Engineer: An exposed phenylalanine on a strand, near a helix studded with glutamates, marks this site on a HicB-like antitoxin domain-containing protein from Sphingomonadaceae.

The target sequence is: MTHYIGVVHKDADSSYGIAFPDLPGCFSAGESLAELERNAIEALELFLDGEDVEAFPASDMTDIRAGLPEDDQGAMLMAVPFVRSGGRTVRVNFTVDAATLAAIDAAAKRRKLSRSAFLVSAAHNEMSGAH

The starting antibody Fv is: VH: EVQLVQSGAEVKKPGASVKVSCKASGYTFTKSFIYWVRQAPGQGLEWIGEIRTKRGKTNFNEKFKSRATLTVDTSTSTAYLELSSLRSEDTAVYYCARFRYEIYWGQGTLVTVSS VL: DIQMTQSPSSLSASVGDRVTITCKASQNIFNLLAWFQQKPGKAPKGLIRSANTLESGVPSRFSGSGSGTDFTLTISSLQPEDFATYYCQQLYRLSFTFGQGTKVEIK

Folding the sequences together gives this model.
């Protein structure tokens, strides 16, 4: 699992911001560090969706800290995980009771998603902490 | 292919509001950031703000924060910029852009504010 | 806000010349800088991301270099279609500010 190092900034307005030196324009914000982390995970997913992470090498935290500007010497660094969706489709099988499957299919249909697309989306949301 | 198609030119009086639309196609709309930039005649580019299309989270240039509203309609894959309390200096071409590693721009919307 | 200062504000050059445009950030922005080209009456077009990575479909005569505070866009052999205004933009901290632009005129 790839982690990208975010540089955390706190403004006088009590909100936190995070920027990623390895991912230009990938920015997120939150009112607390917990919210910031959740939003940052989502930001990585949006930025890197469908891409090969090898095209965006992640720097070590040590290198990011060494390169911090003087004004950011006291900045917090956060290692934010990116969960790959995978480069190719693999067939998997599950066992699930019929009532649960019917509920899954109904929810997928409401979003105009296939069963597979719905399940993958739900798993991504759970891994990012979205509830 | 990714396309961003903006609404047509607008003529407004000072004090009015304008709402510019930006309809996206060719990609999954909820998996993107849309940002807005303007350019006054003969001037440079000015970043207005951004919206995360999945949950509608926004970030603004402080200059516009009190007058600008960014929204999305995921059912139509459309982003909106609304700018209120218009002044003559708000006359500009307004651009939307889908920002990821590749940047796709809308064609621009001229907003003219005149008495 | 992080100020982005471009030099020169304008220049005139001949076809085939090597053109260099600089962009200086008021603080270290790592390599989080993009370059854009804008022709009159057109939307901006992305040229370079992450200071040195060419966008898809951009001719190889364009290159970018630099990190930290000092960045350079180079056109190795200027072509007639390169008449345009060029902008840098920092993508490190809100607001994501642009340089004031550099107008390139072909003699």
């Amino acid at each position: 699992m790839t982690h990208y190092i975010g540089v955390v900034h706190k403004d006088a307005d009590s909100s936190y911001g995070i920027a990623f030196p390895d991912l230009p324009g990938c920015f997120s914000a939150g009112e607390s560090l917990a919210e910031l982390e959740r939003n940052a995970i989502e930001a990585l997913e949006l930025f890197l969706d469908g891409e090969d992470v090898e095209a965006f090498p992640a720097s070590d935290m040590t290198d990011i800290r060494a390169g911090l500007p003087e004004d950011d010497q006291g900045a917090m660094l956060m290692a934010v995980p990116f969960v790959r969706s995978g480069g190719r489709t693999v067939r998997v099988n599950f066992t699930v009771d019929a009532a649960t499957l019917a509920a899954i299919d109904a929810a997928a249909k409401r979003r105009k998603l296939s069963r597979s697309a719905f399940l993958v989306s739900a798993a991504h949301n759970e891994m990012s902490g979205a509830h | 292919e990714v396309q961003l198609v903006q609404s047509g030119a607008e003529v407004k009086k000072p004090g009015a509001s304008v709402k510019v639309s930006c309809k996206a196609s060719g990609y999954t709309f909820t998996k993107s950031f849309i940002y807005w930039v303007r350019q006054a005649p003969g001037q440079g580019l000015e970043w207005i703000g951004e919206i995360r299309t999945k949950r509608g989270k926004t970030n603004f240039n402080e200059k516009f924060k009190s007058r600008a509203t960014l929204t999305v309609d995921t059912s139509t894959s459309t982003a909106y910029l609304e700018l209120s309390s218009l002044r003559s200096e708000d006359t500009a071409v307004y651009y939307c852009a889908r920002f990821r590693y590749e940047i796709y721009w809308g064609q621009g919307t001229l907003v003219t504010v005149s008495s | 806000d992080i100020q982005m200062t471009q030099s020169p504000s304008s220049l005139s050059a001949s076809v085939g010349d090597r053109v260099t445009i600089t962009c200086k950030a008021s603080q270290n922005i790592f390599n989080l800088l993009a370059w854009f080209q804008q022709k009159p009456g057109k939307a901006p077009k992305g040229l370079i991301r992450s200071a040195n990575t060419l966008e898809s479909g951009v001719p190889s005569r364009f290159s970018g270099s630099g990190s930290g505070t000092d960045f350079t866009l180079t056109i190795s052999s200027l072509q007639p279609e390169d008449f345009a205004t060029y902008y840098c933009q920092q993508l490190y901290r809100l607001s994501f500010t642009f340089g004031q632009g550099t107008k390139v005129e072909i003699k």

Analyst: Every structure and binding outcome here comes from prediction, not measurement. Numbering is sequential along each chain. HC and LC mark the antibody's heavy and light chains, and residues without a prefix are the target's.

Engineer: The first round is HC Y101F + LC Y92S. The HC tyrosine lies against F47 and F56 and hydrogen-bonds to E51. The LC tyrosine touches A19 and hydrogen-bonds to H9 and D72.

Analyst: The pair is expected to hurt, and no reliable pose emerges. Lost hydrogen bonds or lost packing could be responsible, but the changes can't be separated.

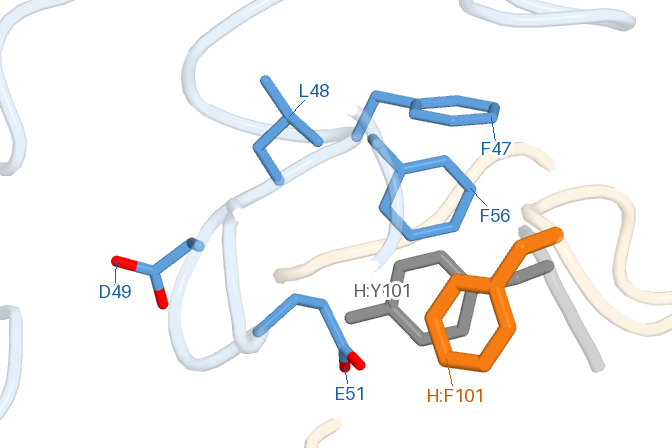
HC Y101F, with the old side chain gray, the new one orange, and target residues including F47, E51 and F56 blue. Each close-up shows one of several predicted models, with close polar atoms joined by dashes; only those that persist from model to model count as bonds in the text.

Engineer: What about LC S50T + LC L91Y? The serine grazes P24, while the leucine rests on P24 and G25, its backbone bonded to that of G25.

Analyst: This is less likely to bind, by the model, and its placement is uncertain. Tyrosine may be too bulky where the backbones meet.

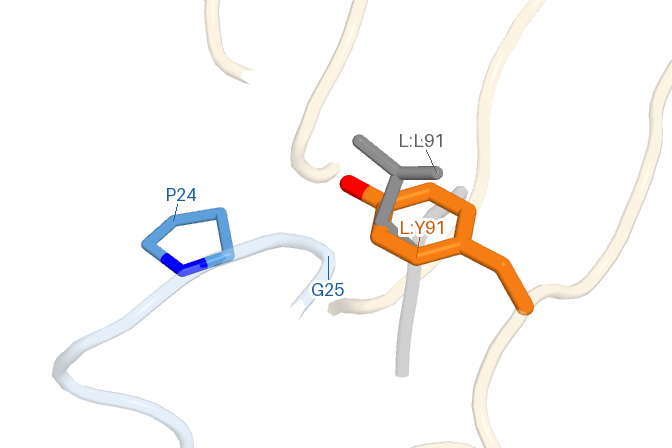
LC L91Y beside P24 and G25.

Engineer: And HC F99V + LC S50E? That CDR-H3 phenylalanine covers G25, and the serine just reaches P24.

Analyst: It is expected to be a weaker binder, with no dependable pose. Valine may cover the glycine poorly, or glutamate may be unwelcome beside the proline.

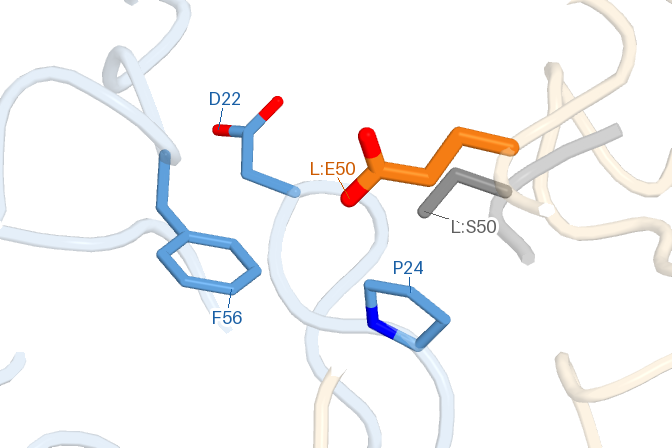
LC S50E with D22, P24 and F56.

Engineer: How does HC F99S fare alone, replacing the same ring over G25?

Analyst: It is expected to hurt, so the starting design remains the parent. The pose is unresolved, but glycine leaves its backbone exposed, and a broad ring probably covers that better than serine or valine.

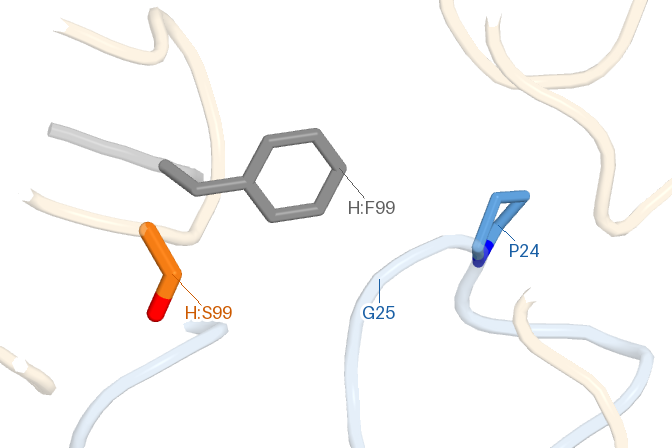
HC F99S near P24 and G25.

Engineer: Next is LC L94P, in CDR-L3, where the leucine leans on F27.

Analyst: This is expected to be a stronger binder and becomes the parent. Proline keeps the F27 contact and LC R93 reaches A19, though LC Y92 leaves H9 and LC F96 leaves F27. Proline may stiffen the loop in a useful shape.

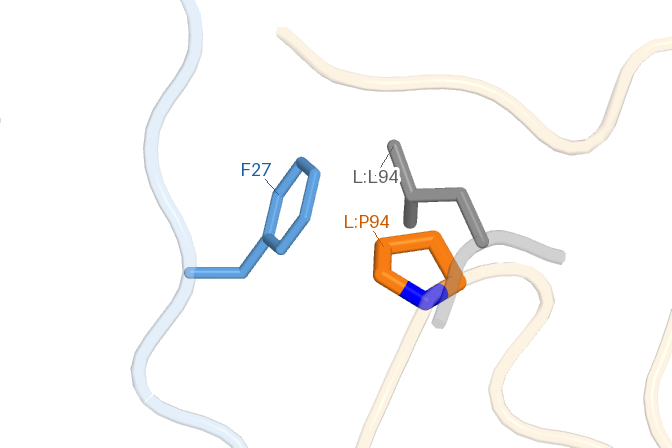
LC L94P beside F27.

Engineer: What of HC F33P, in CDR-H1? The ring sits against A43 and L46 on the helix.

Analyst: By the model, binding is less likely. Proline makes no lasting contact, and HC R52 loses L46 and its bond to the N39 backbone. The helix's nonpolar face is probably left uncovered.

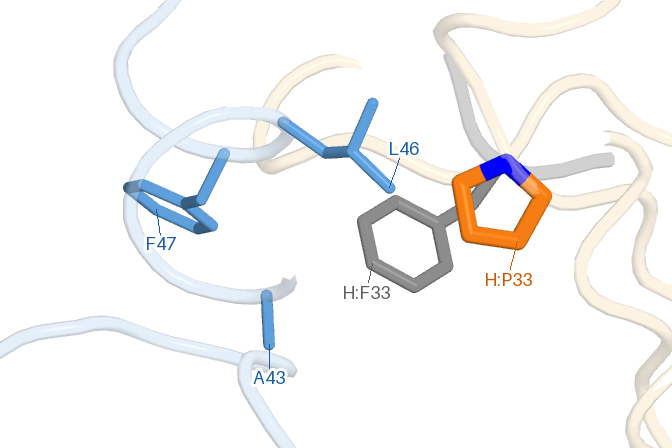
HC F33P with A43, L46 and F47.

Engineer: Take HC Y101R + LC L32E. In this parent, the tyrosine bonds to E51 and touches F56, and the leucine spans P21 and P24.

Analyst: That is expected to be a much weaker binder. Both new residues keep those neighbors, and glutamate bonds to the L23 backbone, but the E51 hydrogen bond goes, along with packing elsewhere on A43 and G25. Burying a charge between prolines may be costly, although arginine could share the blame.

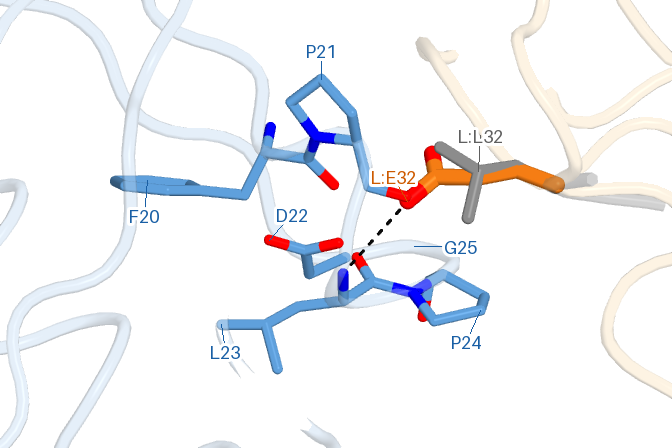
LC L32E with P21, L23 and P24.

Engineer: And LC Y92N + LC P94F? The tyrosine touches A19 and bonds to D72, while the proline meets F27.

Analyst: The model makes this far less likely to bind and offers no trustworthy pose. Losing both a packing ring and a rigid proline may unsettle CDR-L3.

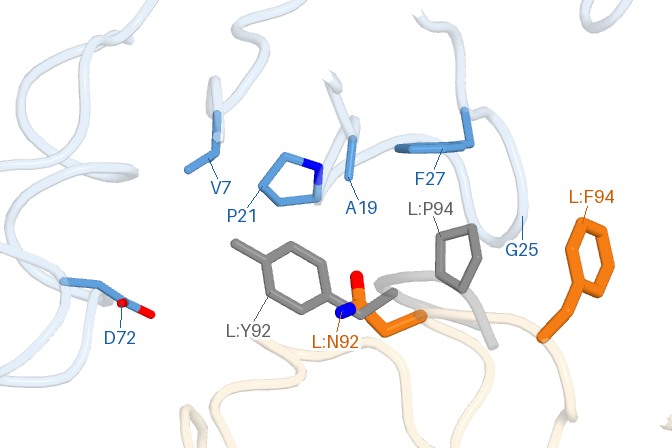
LC Y92N + LC P94F with A19, F27 and D72.

Engineer: What does HC F33A do, in place of the ring on A43 and L46?

Analyst: It is expected to hurt. Alanine has no stable contact, and HC R52 loses its links to N39 and E42. Since alanine and proline both fall short, missing bulk seems the common cause.

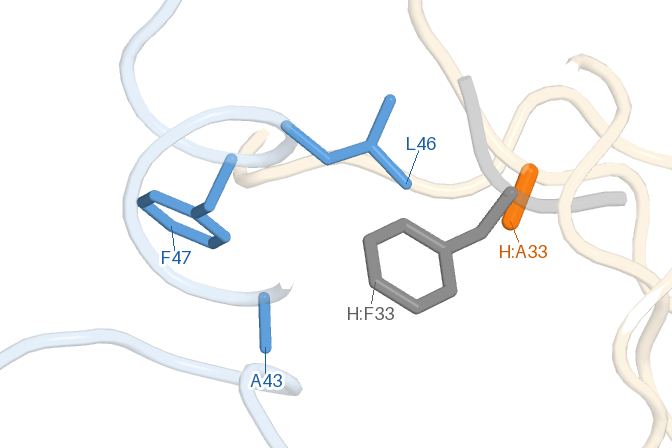
HC F33A with A43, L46 and F47.

Engineer: Now HC R52K, in CDR-H2. The arginine bonds to S28 and the N39 backbone, forms a salt bridge with E42, and touches A43 and L46.

Analyst: The change is expected to help, and it carries forward. Lysine bonds to the F27 backbone and keeps L46. HC F33 gains F47, and HC K54 settles against E42 and L46, while HC Y101 loses its E51 bond. Despite giving up polar links, the slimmer side chain may let its neighbors fit closer.

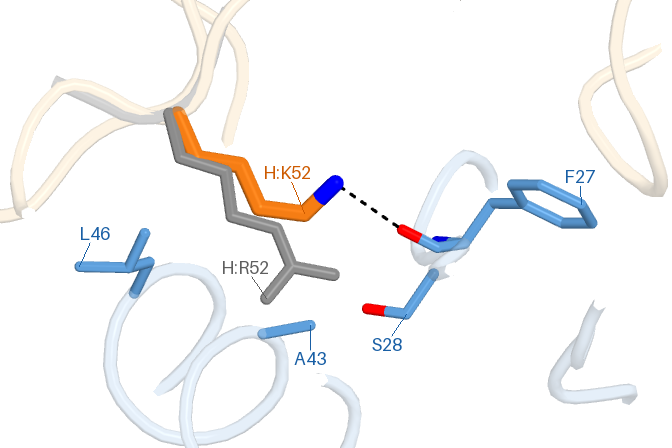
HC R52K with F27, S28 and L46, the old binder overlaid on the new pose.

Engineer: How about HC T28Q, at a CDR-H1 position with no regular target contact?

Analyst: Predicted binding is about the same, so the parent stays. Glutamine finds no partner either, though LC R49 slips off F56.

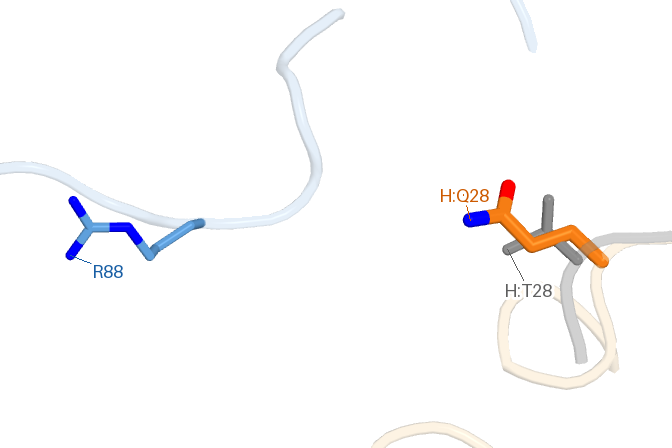
HC T28Q with R88.

Engineer: Consider HC Y101A + LC L32S. The tyrosine now touches only F56, and the leucine still spans P21 and P24.

Analyst: Together they are expected to make a stronger binder, which becomes the parent. Alanine touches E51 and F56, and serine keeps P24. HC R100 gains packing on D49, as does LC Y92 on P21. Small, neutral residues may allow a fit that the charged pair did not, but neither change earns the credit alone.

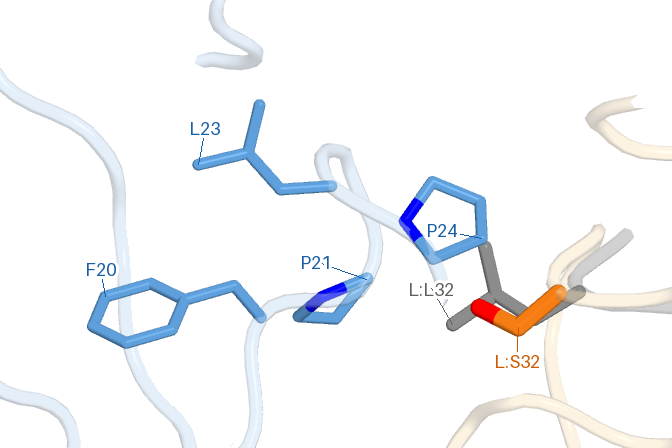
LC L32S with P21 and P24.

Engineer: And HC I34L? This CDR-H1 isoleucine has no consistent contact with the target.

Analyst: It is expected to make little difference and isn't kept. Leucine also stays clear of the target, while HC F99 loses its G25 contact at no evident cost.

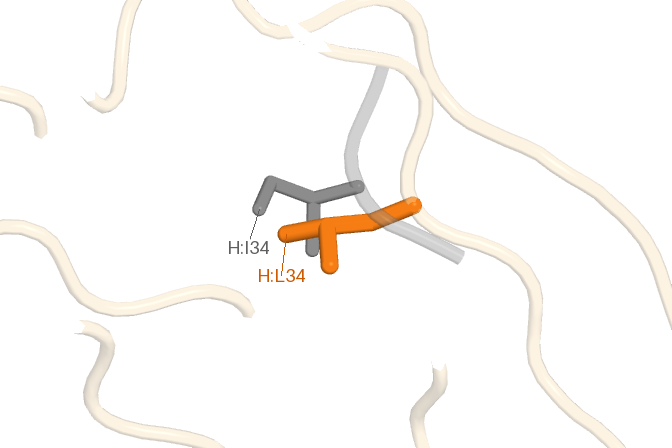
HC I34L, with no target residue close enough to draw.

Engineer: What about HC N59D, in CDR-H2, where asparagine brushes F27?

Analyst: By the model, binding is about as likely as before, and the parent stands. Aspartate rests more fully on F27, but a carboxylate probably gains little from a nonpolar ring.

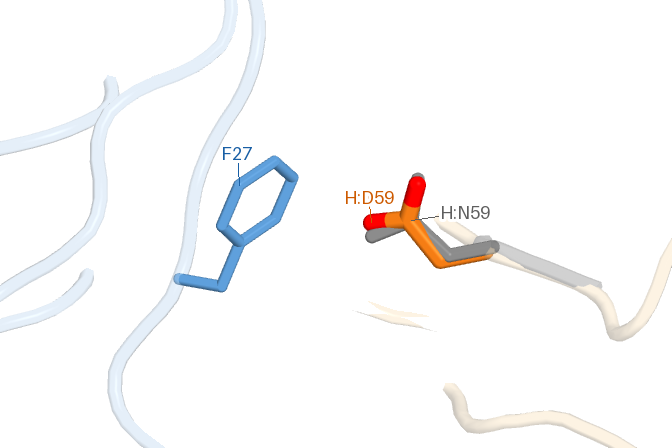
HC N59D beside F27, the old binder overlaid on the new pose.

Engineer: LC R49Q changes a framework arginine that lies against F56. What follows?

Analyst: A weaker binder is expected. Glutamine hardly reaches F56, so arginine's length or charge may matter. That contact also vanishes harmlessly with HC T28Q, making it an incomplete explanation.

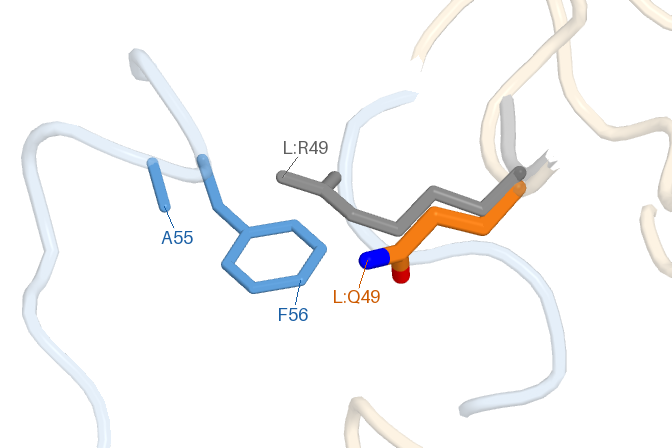
LC R49Q with A55 and F56.

Engineer: How does HC F33A fare in this parent, where the ring meets C26, A43, L46 and F47?

Analyst: It is again expected to hurt. Alanine loses touch with that patch, and HC F99 leaves G25. New links from HC K54 to E42 and from HC R100 to the L46 backbone apparently can't replace the buried ring.

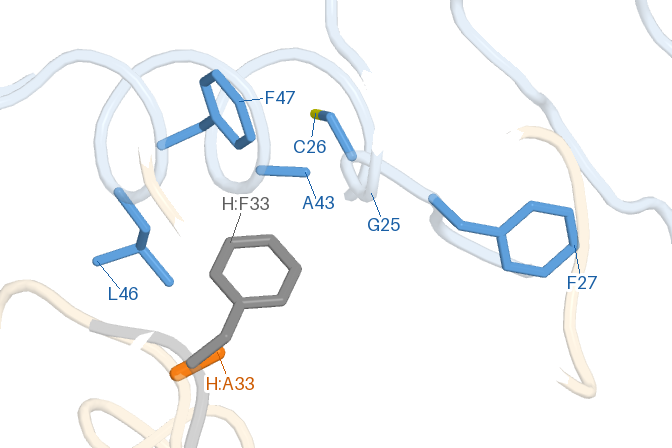
HC F33A with C26, A43, L46 and F47.

Engineer: Which design comes out best overall?

Analyst: The one carrying HC R52K + HC Y101A + LC L32S + LC L94P. It is expected to be a much stronger binder than the start, with a confidently predicted interface.

Its sequence is: VH: EVQLVQSGAEVKKPGASVKVSCKASGYTFTKSFIYWVRQAPGQGLEWIGEIKTKRGKTNFNEKFKSRATLTVDTSTSTAYLELSSLRSEDTAVYYCARFRAEIYWGQGTLVTVSS VL: DIQMTQSPSSLSASVGDRVTITCKASQNIFNSLAWFQQKPGKAPKGLIRSANTLESGVPSRFSGSGSGTDFTLTISSLQPEDFATYYCQQLYRPSFTFGQGTKVEIK

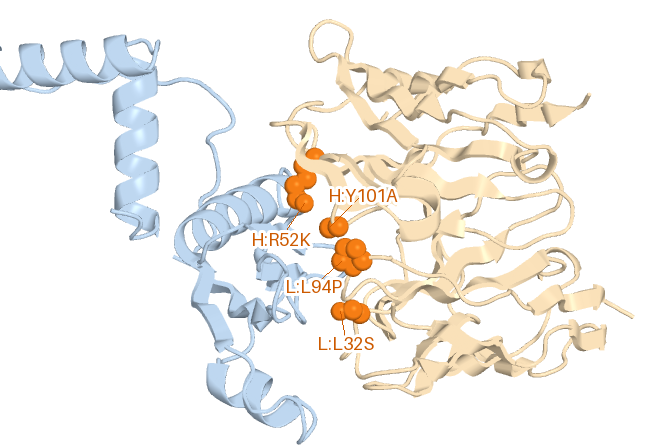
The whole final complex, with the target pale blue, the binder pale orange and the changed side chains as orange spheres.

Engineer: So what does this target want from a binder?

Analyst: The predictions favor a nonpolar center, with aromatic rings at HC 33 against A43, L46 and F47, and at HC 99 near G25. They prefer proline to leucine at LC 94 beside F27, lysine to arginine at HC 52, and arginine to glutamine at LC 49. Leucine at LC 91 and tyrosine at LC 92 look worth keeping, and small, neutral residues suit HC 101 and LC 32, though those four judgments rest on paired changes.

Around that center, positive side chains meet the target's acids: HC K31 and HC R100 at D49, HC K54 at E45, HC R55 at E42 and HC K57 at E35. No round changes those residues, so their value is inferred from contacts. The predictions argue against shrinking the central rings, crowding the backbone contact at G25, or placing arginine at HC 101 together with glutamate at LC 32.